The target was a DUF3293 domain-containing protein.

Target sequence: MEITNDLILAYTNTKFHVFIPAIIIEIGKRNEDLDSLIKGDEQVEWAYLTAYNPYSKELTDKENLKRQSQLLSKISDYKFYEGEGVGEDPTWKPERSILIVGIPKNEAISSGREFEQNAIVYGKINEVPELIILN

Starting minibinder sequence: MKYVFDLSNHPKFKDIKIELEDYGDDVFELVFRNKKGEVLQAVLMDVKGILYINIDKEYNPYYEILEDLIKFLEEKGVKVKLINQ

All structures and changes in binding described here were computed, not measured.

The first design changed L to R at binder position 40 and was predicted to perform like the starting sequence, which remained the reference. Both side chains on strand 4 only grazed target F19 and I20, so the new charge probably had little to engage.

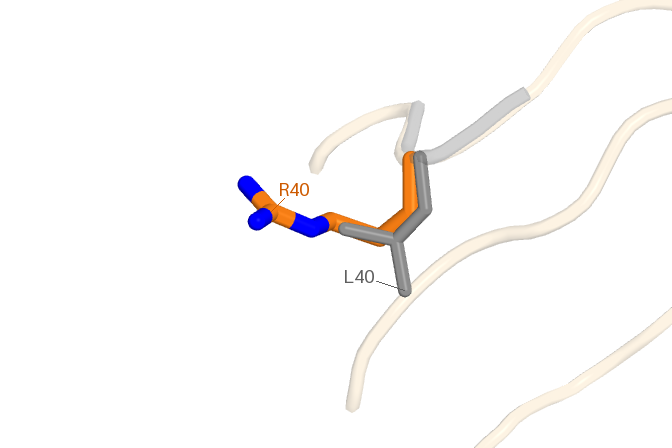
L to R at position 40, with the old side chain gray and the new one orange; target residues, blue in close-ups, were too distant to be drawn. The close-ups each come from a single predicted structure, whose polar contacts are dashed; some don't hold up in repeat predictions, and the text doesn't count them.

Introducing V to A at binder position 43 improved predicted binding, and this design became the reference. The strand 4 residue made only marginal contact with target E82 before and after, so the contacts did not explain the gain.

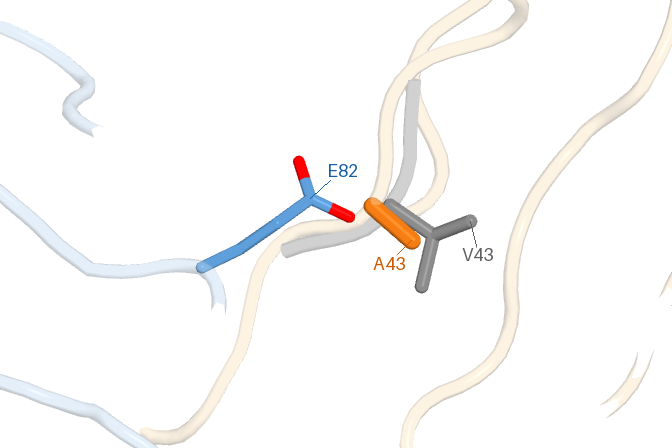
V to A at position 43, beside target E82.

With N to D at binder position 54, binding was expected to be maintained, and the reference stood. On strand 5, asparagine had hydrogen-bonded to the backbone of target I20, whereas aspartate, lacking the amide donor, only brushed I20 and Y81. A new hydrogen bond from binder N84 to target K79 may have compensated.

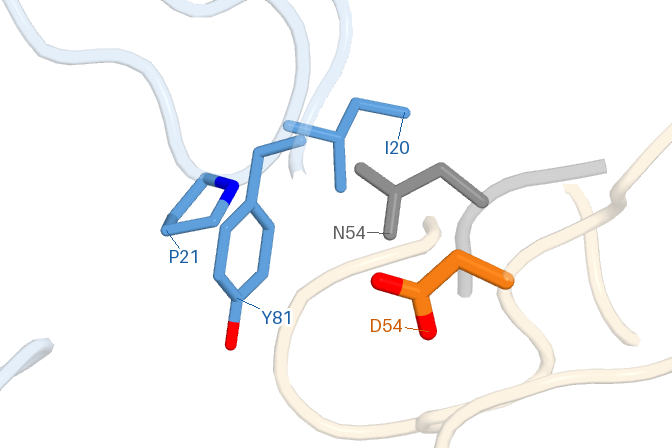
N to D at position 54, with target I20, P21 and Y81.

Together, Y to F at position 23, A to I at position 42 and A to K at position 43 made the binder far worse in predicted binding. In the reference, Y23 on strand 2 lay against target D61, K62 and L65, while on strand 4, A42 met target F19 and R96 and A43 sat near target E82. The variant could not be placed reliably, so neither the lost hydroxyl nor the added bulk or charge could be singled out.

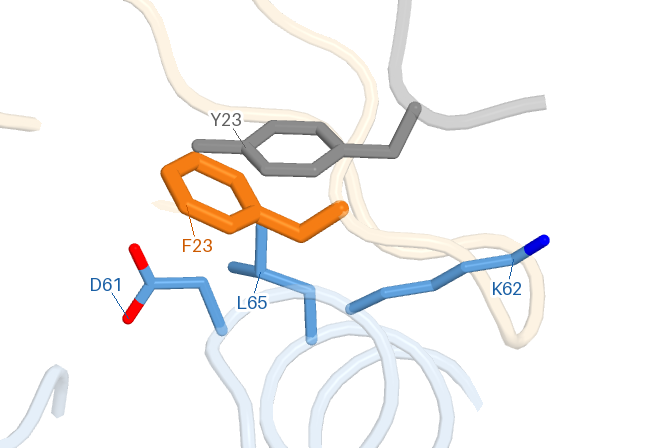
Y to F at position 23, overlaid on the reference pose, with target D61, K62 and L65.

A design with L to V at binder position 44 was predicted to outperform the reference and replaced it. The shorter strand 4 side chain kept target L65, Q68 and S69 but let go of L72, and a backbone hydrogen bond to target E82 appeared. Valine is compact and favors strands, which may have let the backbone settle closer to the target.

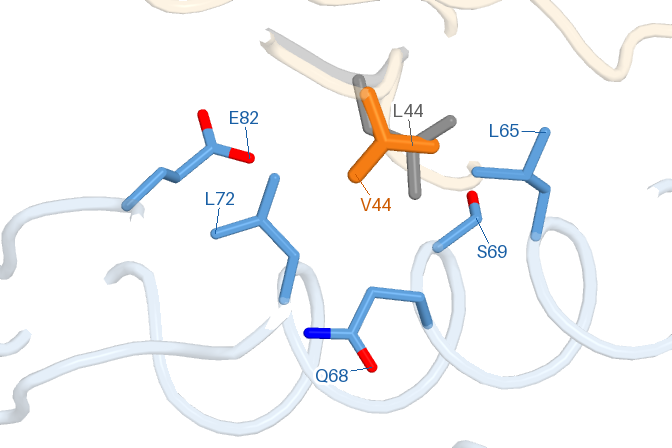
L to V at position 44, among target L65, Q68, S69, L72 and E82.

When introduced into this binder, V to M at position 44 impaired modelled binding, so valine stayed. Methionine reached target L72 and lost L65 while keeping the backbone hydrogen bond to E82. That bond alone was evidently insufficient, and a short side chain fitted against target L65 seemed to matter too.

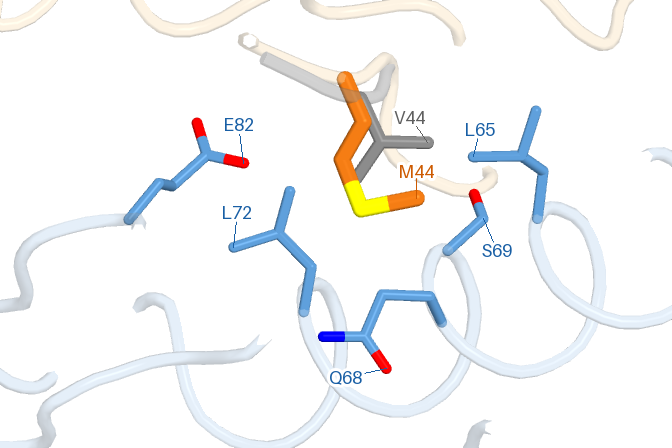
V to M at position 44, among target L65, Q68, S69, L72 and E82.

With G to Q at position 24, Y to M at position 59 and N to V at position 84 applied to the binder, predicted binding was greatly reduced. G24 on strand 2 had skimmed target K62. In the binder's loops, Y59 had touched target P21, and N84 had met target Y81 and hydrogen-bonded to the F80 backbone. A valine side chain cannot make that bond, but without a trustworthy model of the complex the cause remained open.

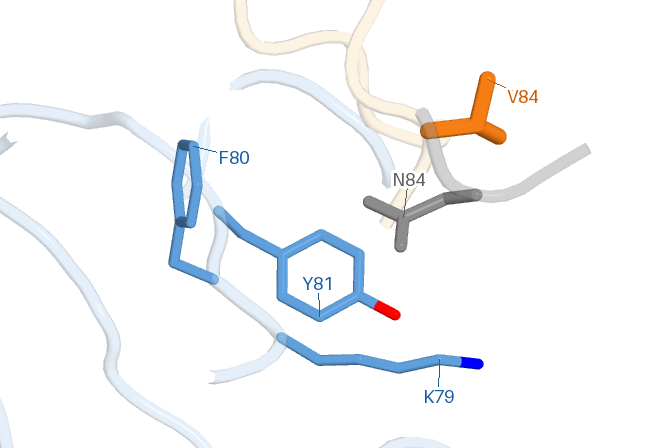
N to V at position 84, overlaid on the reference pose, with target K79, F80 and Y81.

The substitution N to F at binder position 60 made no appreciable difference to computed binding and was not kept. The loop asparagine had rested against target I20, which phenylalanine hardly reached. The extra hydrophobic surface apparently found nothing to cover.

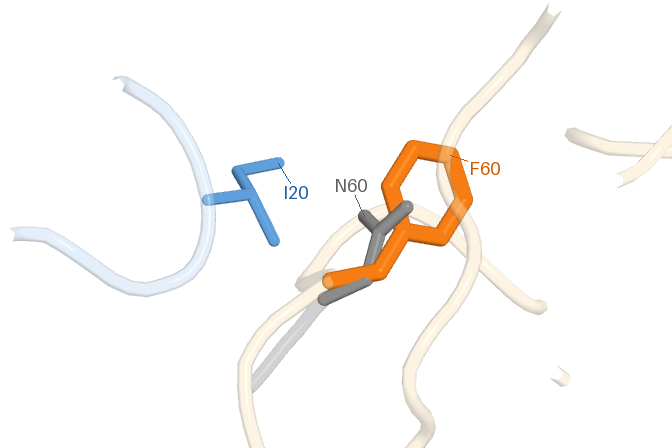
N to F at position 60, beside target I20.

A design with V to Y at binder position 47 was predicted to underperform the reference. The loop valine had contacted target S69, Q70 and S73, with backbone hydrogen bonds to both serines. Tyrosine lost the contact and the bond with S69, suggesting that its ring was too large for a close fit along this target helix.

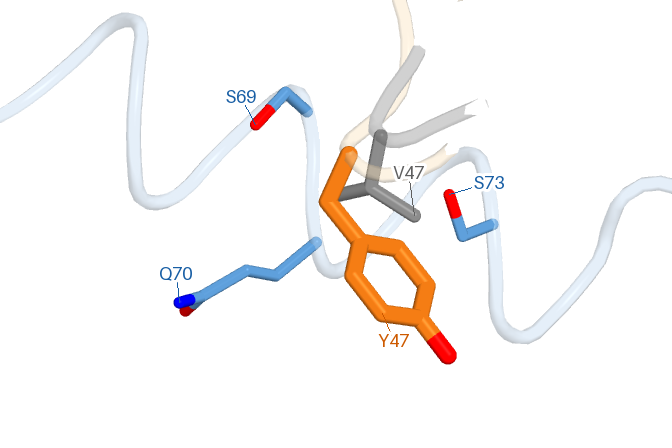
V to Y at position 47, with target S69, Q70 and S73.

Introducing L to S at position 40, A to I at position 42 and V to I at position 47 into the binder impaired predicted binding. S40 stayed peripheral, I42 added contact with target E82, and I47 lost the backbone hydrogen bond to target S69. Binder V44 also lost its bond to target E82. The larger side chains may have displaced the backbone, though no substitution was tested alone.

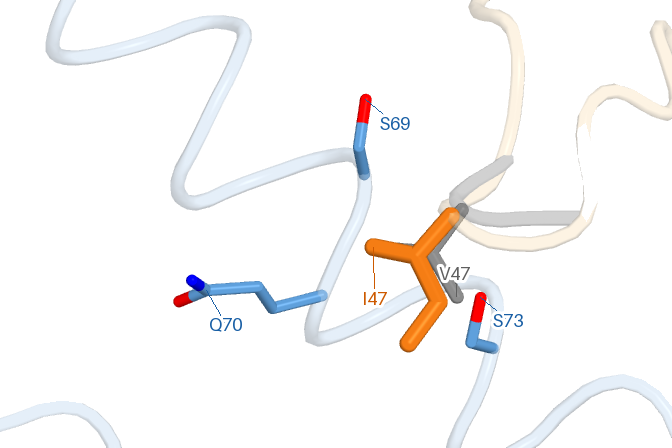
V to I at position 47, with target S69, Q70 and S73.

With Q to V at position 41, Y to K at position 59 and Q to N at position 85 applied to the binder, predicted binding was enhanced, and all three entered the reference. V41 on strand 4 retained target F19 and I20, now meeting them with a nonpolar side chain. K59 touched target L37 as well as P21, plausibly through its aliphatic stem. At the binder's C terminus, where glutamine had made no lasting contact, N85 lay against target K79 and Y81 and hydrogen-bonded to the F80 backbone. Some contacts elsewhere were lost, and the gain could be credited only to the combination.

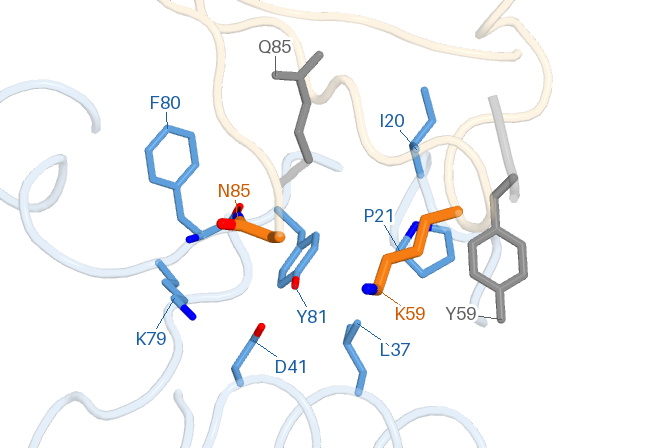
Y to K at position 59 and Q to N at position 85, with target residues including P21, L37, K79, F80 and Y81.

Changing V to Y at binder position 27 made modelled binding far worse. The strand 3 valine had nestled against target L65 and K66, and the variant yielded no dependable binding geometry. Most likely the space against this helix could not hold an aromatic ring.

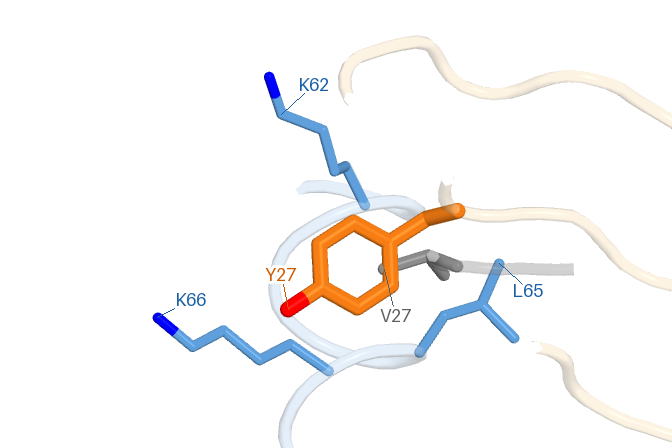
V to Y at position 27, with target K62, L65 and K66.

A binder combining E to Q at position 29, A to D at position 42 and N to R at position 85 was predicted to fall far short of the reference. On strand 3, Q29 kept target L65 but lost the salt bridge to target R96, with which D42 now paired. R85 contacted target Y81 but lost K79 and the F80 backbone, and binder V44 lost its bond to target E82. A replacement salt bridge thus did not rescue the design, although the individual effects were inseparable.

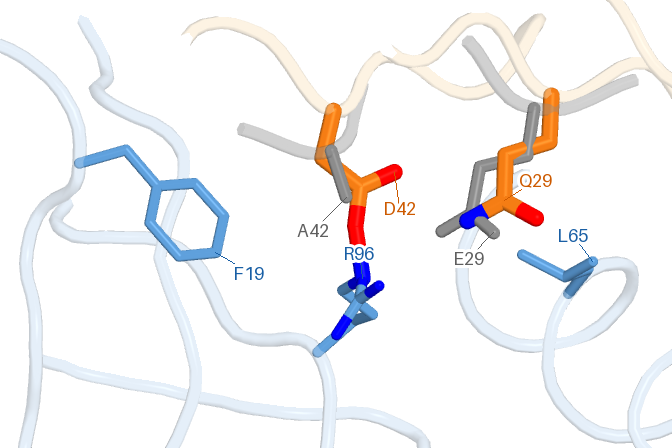
A to D at position 42 and E to Q at position 29, with target F19, L65 and R96.

When introduced into the binder, Y to Q at position 52 severely impaired predicted binding. The strand 5 tyrosine had leaned on target L72 and F80, whereas glutamine held no persistent contact. This hydrophobic patch appeared to need a broad surface that a flexible amide could not supply.

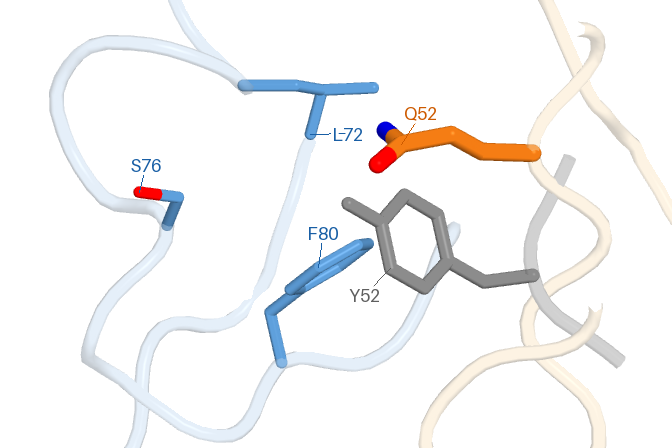
Y to Q at position 52, with target L72, S76 and F80.

With Y to R at binder position 23, binding was expected to be sharply reduced. Tyrosine had covered target D61, K62 and L65 and made a backbone hydrogen bond to K62; arginine kept only L65. Losing the ring probably loosened the fit, and a positive charge near target K62 may have added to the cost.

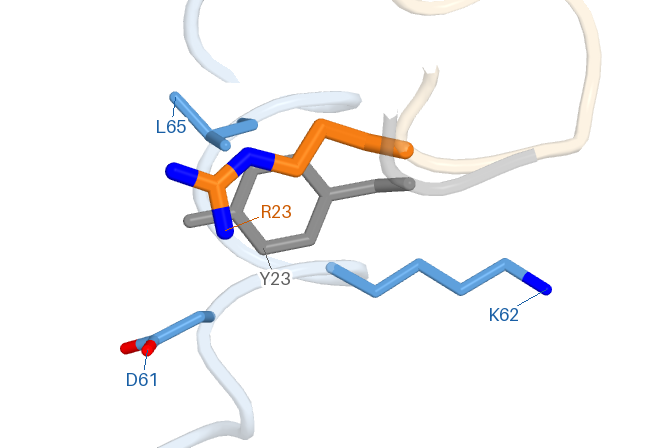
Y to R at position 23, with target D61, K62 and L65.

Together, L to Y at position 40, V to I at position 44 and D to A at position 46 left the binder with far weaker predicted binding. Y40 remained at the fringe. I44 shifted from target L65 and Q68 to L72 and E82, losing the backbone hydrogen bond. The loop residue D46 had touched target L72 and S73, whereas alanine only skimmed S69. The changes at binder positions 44 and 46 seemed the likelier causes, but neither was isolated.

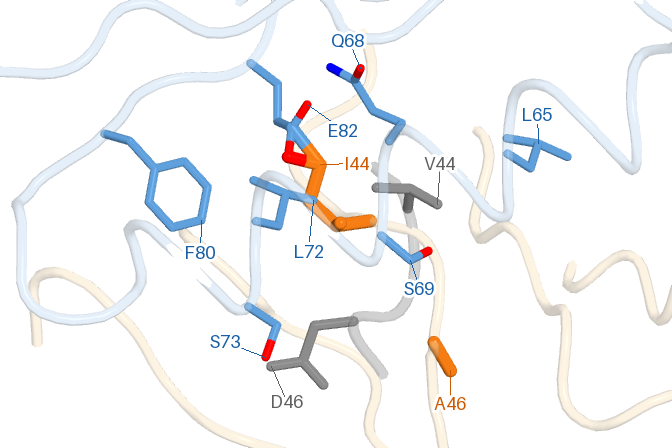
V to I at position 44 and D to A at position 46, with target residues including L65, Q68, L72, S73 and E82.

A design reverting V to L at binder position 44 was predicted to underperform the reference. Leucine kept target L65 and Q68 and added S69, but the backbone hydrogen bond to E82 disappeared. This supported the inference that side chains larger than valine fitted less well here.

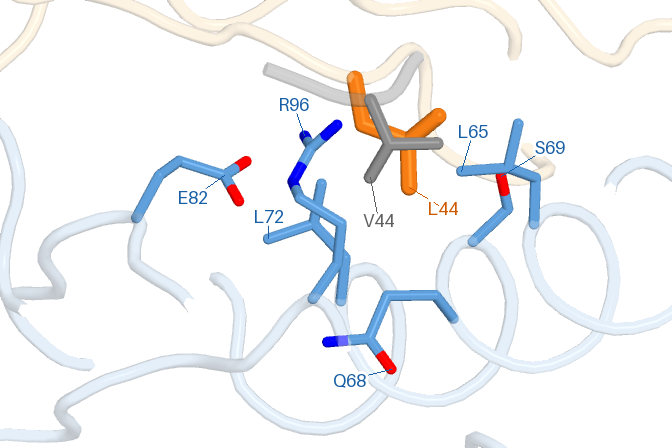
V to L at position 44, with target L65, Q68, S69, L72, E82 and R96.

The best design overall carried Q to V at position 41, V to A at position 43, L to V at position 44, Y to K at position 59 and Q to N at position 85. Its interface was modelled with confidence, and it was predicted to bind far better than the start.

Final sequence: MKYVFDLSNHPKFKDIKIELEDYGDDVFELVFRNKKGEVLVAAVMDVKGILYINIDKEKNPYYEILEDLIKFLEEKGVKVKLINN

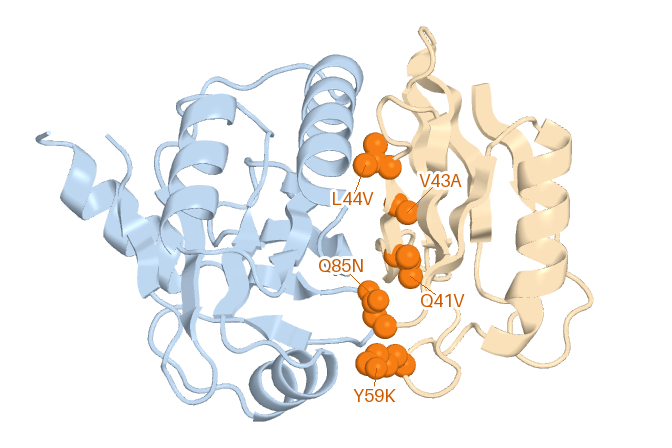
The final complex, with the target pale blue, the binder pale orange and side chains differing from the start as orange spheres.

The predictions favored aromatic side chains at two binder positions: Y23 against target D61, K62 and L65, and Y52 against target L72 and F80. Along the target helix from L65 to S73, they favored compact valines at binder positions 27, 44 and 47, the latter two with backbone hydrogen bonds to target E82 and S73, respectively. Alanine was preferred to valine at binder position 43. Binder V41, K59 and N85 were favored as a group, offering nonpolar contact around target F19 to P21 and an amide for the target F80 backbone. Support for keeping binder E29 paired with target R96, a small A42 and the loop residue D46 came only from combined substitutions, while single changes at binder positions 40, 54 and 60 mattered little. The changes to avoid, by these predictions, were extra bulk at binder positions 27, 44 and 47 and flexible polar replacements for the binder's tyrosines at 23 and 52.